# Mutating a minibinder against HrpB7

The target, type III secretion protein HrpB7 from Burkholderiaceae: MTTMKDRRVMAFSTIRNRLTRARAALRDTLAEQQRERDEADARLAEQQRVLAHAAQEVDRRTARIDRLLDGHGPVRIDELLDWEKLLADAHARRARELDTLQQLRDGVAAIDHAIGTTRTAILRHDVRIDLCSARLDRLNRLAEARADDLQDEESEETFVARRNAAPAAHTPRRGATEGSR

The starting binder, 74 residues long: SEEDEEELTEVIKEILRLKKRLYEITGDPDADKAIIRFLREMQAAISTIGYEEVLKKLKKFKKKLEKALEELEE

Computed backbone of the complex, before any changes:
């Protein structure tokens, strides 16, 4: 039969074990989130290079058109309009790559938010585990103090019995004491 | 005529300079492409309606662009 104190020790131990497993799962989640963050950084850096290249192409085609507009001598209108089409295409590519960059930035912000949430949850579990540990330590110290008091009482009874009685009681009538209890 | 061709080229250059300013302000790629398409249509129309009529249409369009840019820059 389990005593009331043994039930409380078992309850807090069960809660602490559950919290410890949940904290371990949260730490695994955090490690995965940190890997995702590193991968997102690499994608962001590559997309910044892609955007820079697209921007350079806009600049090159703009400069070519400016030379054709400002130069002396005959200019073929077909050539001007062909370069204007190429510039419009370059602007469209730059705009698409800028949109992609913004999507990647939003993704990094979402990962950073999730990391913060996971870290806060780990801290909350740490505090709860510490509370369970402190309560278990108090219960164990109280049990040790009771055991010490009972041992002192038994020593006193044995001493008095030796003064007053014959030594030869061998029967184990105390089938045990134990309330482990 | 050579005189008409030179005037056509200058009006188109002026329109393209206005187009550049419009794109710098608006960033509108659809408007930018529409202007290029209009200029190609006007160049193709020379054989049908003649240089003089095309020049008239281009000068009218240039004034519309100038007015639009004034309103945007206010």
């Amino acid at each position: 039969m389990t005593t009331m104190k043994d039930r409380r020790v078992m309850a807090f131990s069960t809660i602490r074990n559950r919290l410890t497993r949940a904290r371990a799962a949260l730490r695994d989640t955090l490690a995965e989130q940190q890997r995702e963050r590193d991968e997102a950084d690499a994608r962001l850096a590559e997309q910044q290079r892609v955007l820079a290249h697209a921007a350079q192409e806009v600049d090159r085609r703009t400069a070519r058109i400016d030379r054709l507009l400002d130069g002396h001598g005959p200019v073929r209108i077909d050539e001007l309009l062909d370069w204007e089409k190429l510039l419009a295409d370059a602007h469209a590519r730059r705009a698409r790559e800028l949109d992609t960059l913004q999507q990647l930035r939003d993704g990094v912000a979402a990962i950073d938010h999730a990391i913060g949430t996971t870290r806060t949850a780990i801290l909350r579990h740490d505090v709860r585990i510490d509370l369970c540990s402190a309560r278990l330590d108090r219960l164990n110290r109280l049990a040790e103090a009771r055991a010490d008091d009972l041992q002192d009482e038994e020593s006193e009874e044995t001493f008095v019995a030796r003064r007053n009685a014959a030594p030869a009681a061998h029967t184990p009538r105390r089938g045990a004491t134990e309330g482990s209890r | 005529s050579e005189e008409d061709e030179e005037e056509l080229t200058e009006v188109i250059k002026e329109i393209l300079r206005l187009k550049k300013r419009l794109y710098e302000i608006t960033g509108d790629p659809d408007a930018d492409k529409a202007i290029i398409r209009f200029l190609r249509e006007m160049q193709a129309a020379i054989s049908t309606i003649g240089y003089e009529e095309v020049l008239k249409k281009l000068k009218k369009f240039k004034k519309k662009l100038e007015k639009a840019l004034e309103e945007l820059e206010e």

All structures and outcomes here came from computational prediction, and none was checked by experiment.

## The site

The binder began with two helices laid against a mostly helical stretch of the target. On helix 1, Ile12, Lys13, Leu16 and Arg17 covered a hydrophobic patch formed by target Leu69, Val75, Ile77 and Leu80. Lys19 and Lys20 made salt bridges with target Glu84 and Asp66, and Tyr23 lay against target His91. On helix 2, Ile36 touched target Glu84, Leu39 and Arg40 met target Leu81, and Gln43 hydrogen-bonded to target Asp78.

Each design below added mutations to the incumbent, the best binder up to that point, and was compared with it. Mutations were carried forward only when a design became the incumbent.

## Helix 2 opposite target Leu81 and Asp82

Leu39 to Lys with Arg40 to Glu was predicted to destabilize the complex severely. Arg40 had rested on target Leu81, hydrogen-bonded to its backbone and formed a salt bridge with Asp82. Glu40 kept no lasting contact, plausibly because an acid is ill suited to that acidic neighbor. Lys39 still touched Leu81 and paired with target Glu84, but the binder shifted, and Leu16 and Ile36 lost their contacts with Glu84.

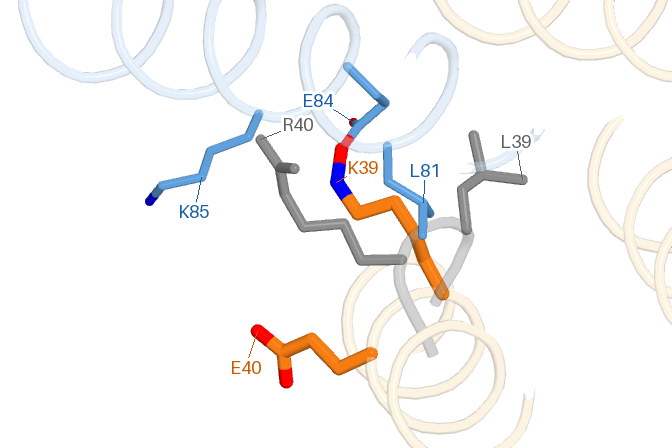
Leu39 to Lys and Arg40 to Glu near target Leu81, Glu84 and Lys85, with the old binder laid onto the new pose (old side chains gray, new ones orange, target residues blue). These views use one predicted model apiece and draw its polar contacts as dashes; the text goes by what most predictions agree on, which may be fewer bonds.

Lys20 to Leu and Arg40 to Ile gave a design far inferior by the score. It could not be placed reliably on the target, so its contacts were unknown. Neither hydrophobic replacement could supply the old salt bridges to target Asp66 and Asp82, which may explain the loss.

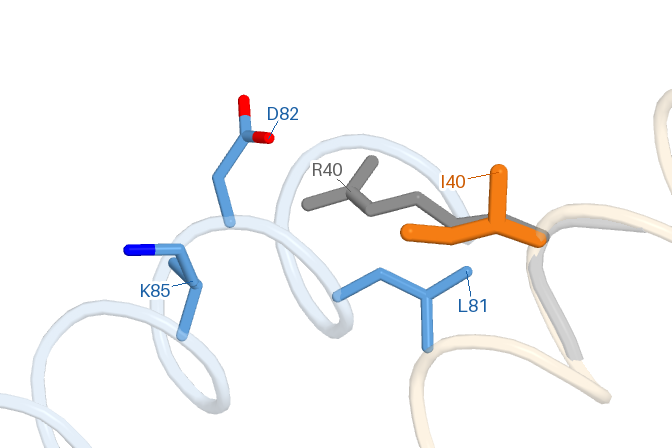
Arg40 to Ile beside target Leu81, Asp82 and Lys85, with the variant superimposed on the earlier pose.

## Helix 1, from target Leu69 to His91

Combining Lys13 to Ile with Tyr23 to Thr was predicted to be strongly destabilizing. No dependable binding geometry emerged. Lys13 had lain against target Leu69 and Val75, reasonable company for an isoleucine, whereas threonine is probably too short to replace the ring that Tyr23 had set against target His91. The pairing left the cause uncertain.

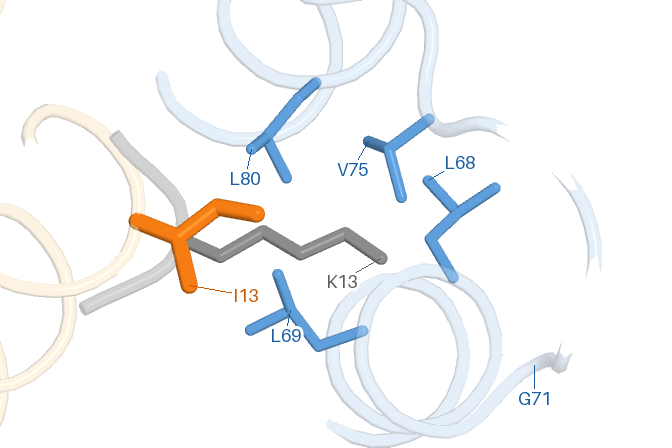
Lys13 to Ile among target Leu68, Leu69, Gly71, Val75 and Leu80.

With Tyr23 to Ser and Gln43 to Val, the design was much inferior by the score. The binder adopted a different pose, in which Ser23 had no persistent partner. Val43, whose side chain cannot hydrogen-bond to target Asp78, lay against Leu80 and Glu84 instead of Ile77. Shortening both side chains may have removed contacts that held the binder in register.

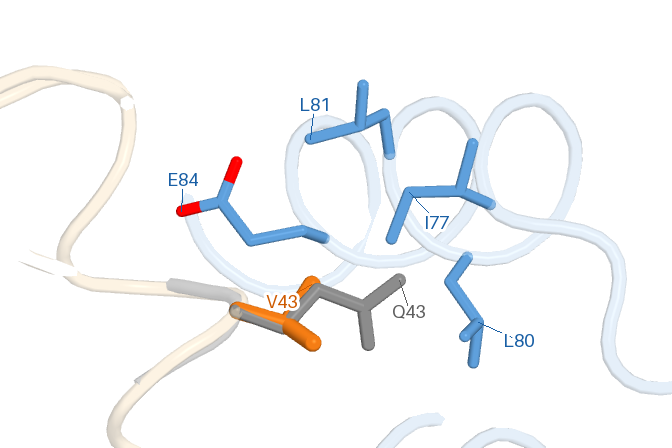
Gln43 to Val with target Ile77, Leu80, Leu81 and Glu84, the old binder overlaid on the new pose.

Ile12 to Gln and Tyr23 to Phe left the score essentially unchanged, and the incumbent stayed. Gln12 still touched target Ile77 and Phe23 still met His91, suggesting that the ring at position 23 mattered more than its hydroxyl. Elsewhere, Gln43 lost its hydrogen bond to target Asp78, and binder Asp32 came near the like charge of target Glu84, with no evident net cost.

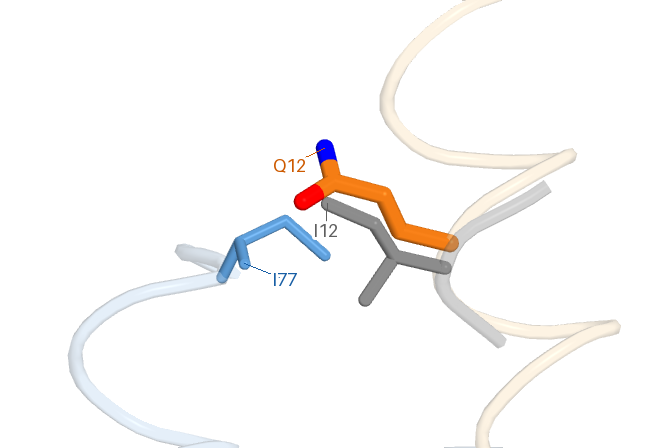
Ile12 to Gln next to target Ile77.

Arg17 to Met plus Lys19 to His was predicted to destabilize the complex greatly, and the binder's position became uncertain. Arg17 had hydrogen-bonded to the backbone of target Leu69, which a methionine side chain cannot do. Histidine, shorter than lysine and mostly neutral, was probably a poor substitute in the salt bridge with target Glu84.

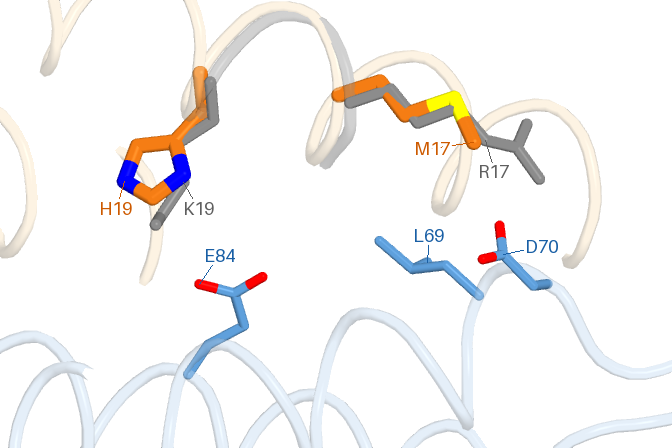
Arg17 to Met and Lys19 to His, shown with target Leu69, Asp70 and Glu84.

## Along the target helix from Asp78 to Asp89

Lys13 to Ile together with Lys33 to Tyr was superior by the score and became the incumbent. Lys33 had made no consistent contact. Tyr33 lay against target Ala88 and Asp89 and hydrogen-bonded to both the side chain and backbone of Asp89, a good use of a flat ring with a polar tip. Binder Pro29 and Ile36 also reached target Ala92 and Lys85.

Ile13 kept the contact with target Leu69 but not Val75, while Leu16 and Arg17 lost interactions with Leu69 and Lys20 lost its salt bridge. The new contacts pointed to Tyr33 as the source of the gain, though it was never tested alone. Ile13 was evidently tolerable here, which cast suspicion on Thr23 in the earlier pairing.

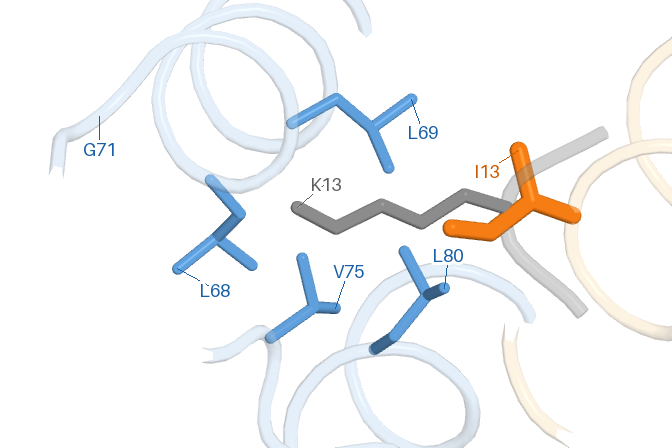
Lys13 to Ile, with target Leu68, Leu69, Gly71, Val75 and Leu80 around it.

Leu16 to Arg, Tyr33 to Glu and Ile36 to Pro made a design far inferior by the score. With no trustworthy pose, only chemistry suggested why. Arg16 put a charge where leucine had touched target Leu80, Leu81 and Glu84, and Glu33 put an acid where tyrosine had bonded to Asp89. Proline may have distorted helix 2 where Ile36 had met target Glu84 and Lys85.

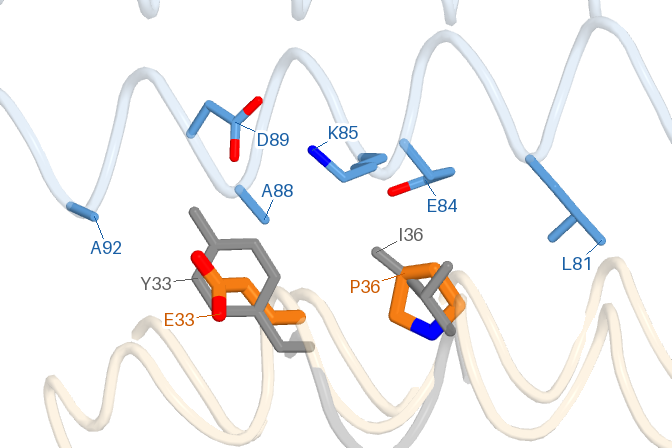
Tyr33 to Glu and Ile36 to Pro, laid onto the earlier pose beside target Leu81, Glu84, Lys85, Ala88, Asp89 and Ala92.

A large predicted destabilization followed Tyr23 to Phe, Leu39 to Phe and Arg40 to Tyr. The binder had no well-defined placement. Phe23 had been tolerated before, so the other mutations were likelier causes: adjacent rings might have crowded target Leu81, and tyrosine had no positive charge to offer Asp82.

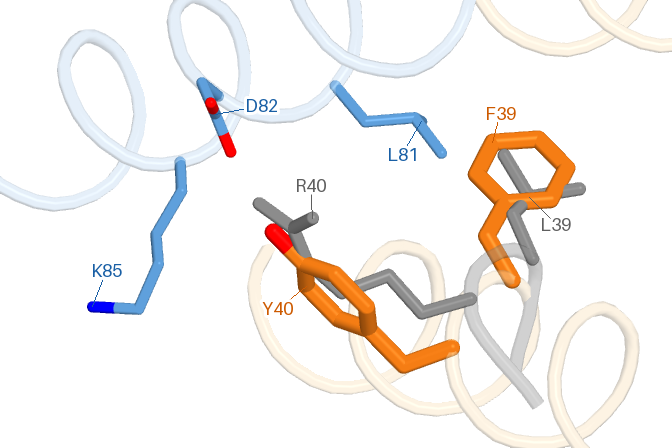
Arg40 to Tyr and Leu39 to Phe opposite target Leu81, Asp82 and Lys85.

Ile12 to Val, Arg40 to Glu and Gln43 to Val proved markedly inferior by the score. Val12 stayed on target Ile77, and Glu40 found a salt bridge with target Lys85, but arginine's contacts with Leu81 and Asp82 were gone. Val43 only grazed Ile77 and Leu81, without the bond to Asp78, and Tyr33 lost hold of Asp89. Neither the new salt bridge nor the restored one between Lys20 and target Asp66 appeared to compensate.

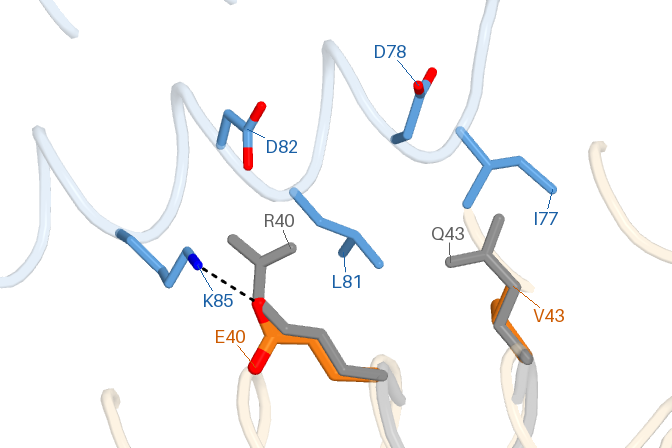
Arg40 to Glu and Gln43 to Val facing target Ile77, Asp78, Leu81, Asp82 and Lys85.

Leu16 to Val, Arg40 to Gly and Gln43 to Trp were together predicted to destabilize the complex. Val16 kept target Glu84 but no longer reached Leu80 or Leu81, Gly40 scarcely met Leu81, and Tyr33 lost its bond to the Asp89 backbone. Trp43 preserved the hydrogen bond to target Asp78 while covering Ile77 and Leu81. That may be why the drop was smaller than in the earlier designs lacking Arg40.

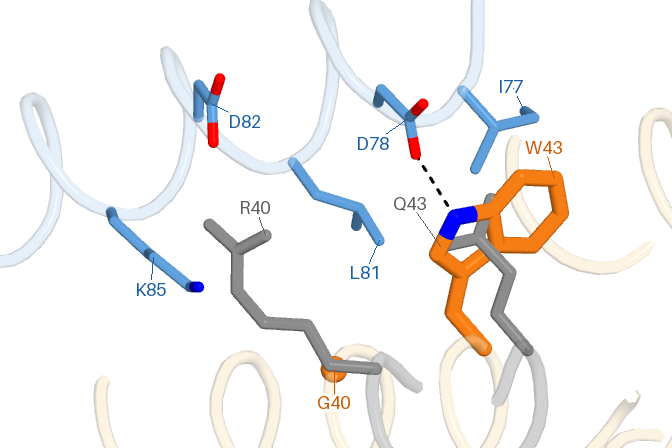
Gln43 to Trp and Arg40 to Gly, with target Ile77, Asp78, Leu81, Asp82 and Lys85.

The design carrying Ile12 to Leu, Asp32 to Lys and Arg40 to Asn was much inferior by the score. Its docking was unresolved. Leu12 was a conservative change beside target Ile77, and Asp32 had only brushed target Ala88 and His91. Asn40, lacking arginine's reach and charge toward Asp82, was the most obvious suspect, although Lys32 could also have contributed.

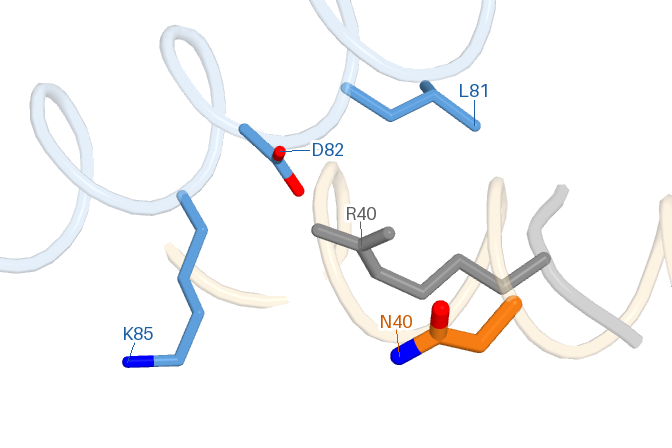
Arg40 to Asn near target Leu81, Asp82 and Lys85, with the variant placed on the earlier pose.

Tyr33 to Arg with Leu39 to Tyr was predicted to weaken the complex sharply. Arginine might seem a natural partner for target Asp89, but no credible pose showed such a pair. Losing the ring over target Ala88, or forcing a larger side chain against Leu81, could each have been responsible.

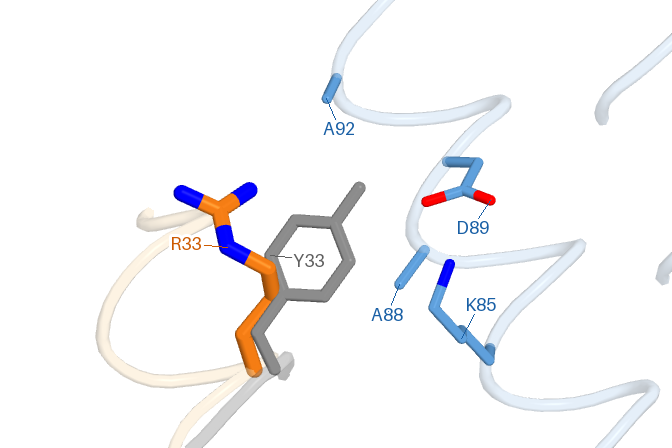
Arg40's neighbor on helix 2 aside, this view shows Tyr33 to Arg on the earlier pose, with target Lys85, Ala88, Asp89 and Ala92.

Pro29 to His, Tyr33 to Ser and Arg40 to Tyr came out far inferior by the score. His29 extended proline's contact with target Ala92 to His91 and Ala95. Tyr40 kept the packing and backbone hydrogen bond at target Leu81, though it met Asp82 with a hydrogen bond instead of a salt bridge. Ser33 hardly reached Ala88 and lost Asp89 altogether. Those losses apparently outweighed the wider contact at position 29.

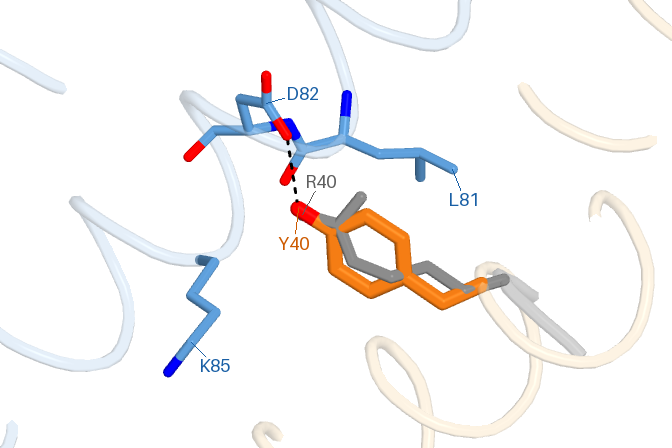
Arg40 to Tyr alongside target Leu81, Asp82 and Lys85.

## The flanks near target Ile77 and His91

Glu5 to Tyr, Pro29 to Ile and Asp32 to Leu were predicted to stabilize the complex, and this design became the incumbent. Glu5 had lacked a regular partner, whereas Tyr5 lay on target Ile77 and hydrogen-bonded to the backbone of Val75 and Ile77. Binder Leu8 also joined Ile77.

At the other flank, Ile29 covered target His91 as well as Ala92, and Leu32 settled against Ala88 and His91, which aspartate had only skimmed. Small alanines and a histidine face plausibly suit such nonpolar side chains. Leu16 gave up target Leu81 and Tyr33 no longer packed against Asp89, though it still hydrogen-bonded there. The three mutations' shares of the gain could not be separated.

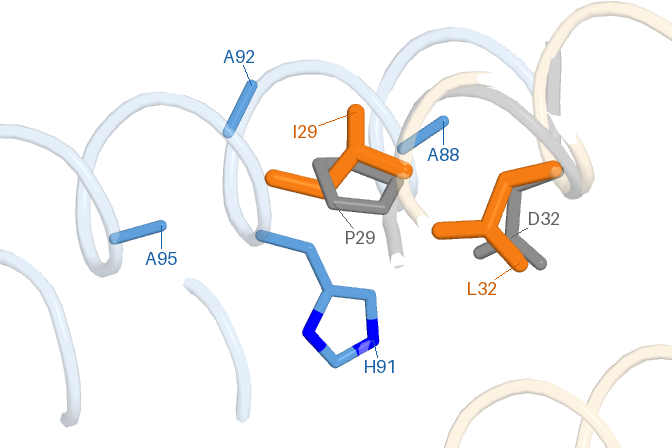
Pro29 to Ile and Asp32 to Leu by target Ala88, His91, Ala92 and Ala95.

Leu32 to Asp, Ile36 to Val and Gln43 to Tyr yielded a design inferior by the score. Asp32 again made only glancing contact with target Ala88 and His91, while Val36 retained Glu84 and Lys85. Tyr43 spread over Ile77, Asp78 and Leu81 but lacked the hydrogen bond to Asp78. Tyr33 gained packing on target Asp89 and Ala92, seemingly too little to offset these losses. The result supported leucine at position 32 without isolating it.

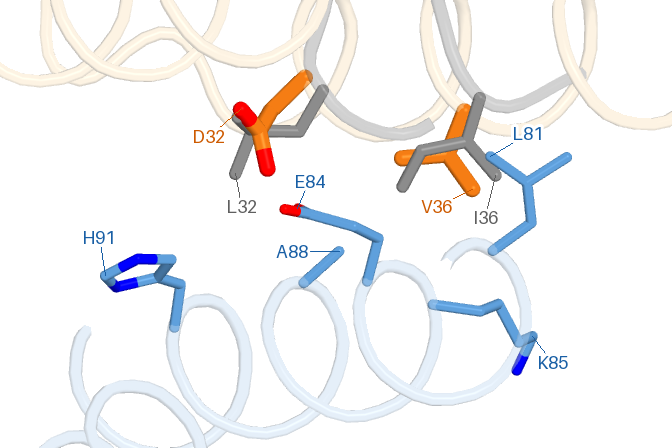
Ile36 to Val and Leu32 to Asp, with target Leu81, Glu84, Lys85, Ala88 and His91.

## The interface as a whole

The best design carried Glu5 to Tyr, Lys13 to Ile, Pro29 to Ile, Asp32 to Leu and Lys33 to Tyr. It was superior to the starting binder by the score, and its interface was predicted with confidence.

Its sequence: SEEDYEELTEVIIEILRLKKRLYEITGDIDALYAIIRFLREMQAAISTIGYEEVLKKLKKFKKKLEKALEELEE

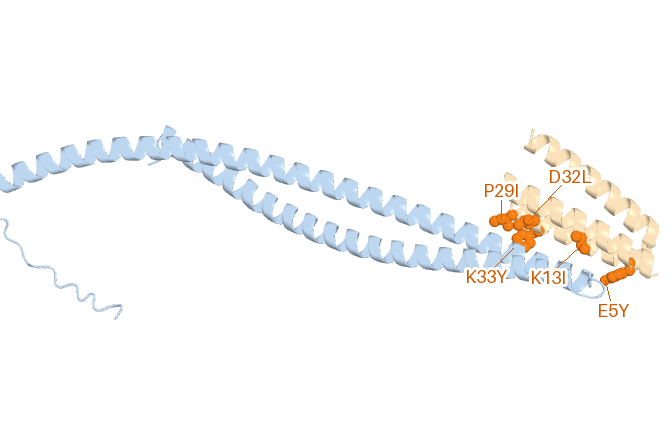
The whole final complex, with the target pale blue, the binder pale orange and side chains that differ from the start as orange spheres.

The predictions favored keeping the center of the interface and extending its flanks. At the center, that meant binder Arg40 for target Leu81 and Asp82, Lys19 for Glu84, a hydrogen-bond donor at position 43 for Asp78, and aliphatic side chains at 16, 36 and 39 along Leu80, Leu81, Glu84 and Lys85.

On one flank, they favored Tyr5 against the backbone of target Val75 and Ile77, with binder Leu8, Thr9, Ile12 and Ile13 covering the patch from Leu69 to Ile77. On the other, they favored an aromatic ring at 23 for target His91, nonpolar side chains at 29 and 32 for Ala88, His91 and Ala92, and Tyr33 for Ala88 and Asp89.

Every design that replaced Arg40 or Tyr33, shortened residue 23, or put a ring or charge at 39 scored lower. Those mutations always came with others, so the individual causes remain inferences, but they are the changes the predictions suggest avoiding.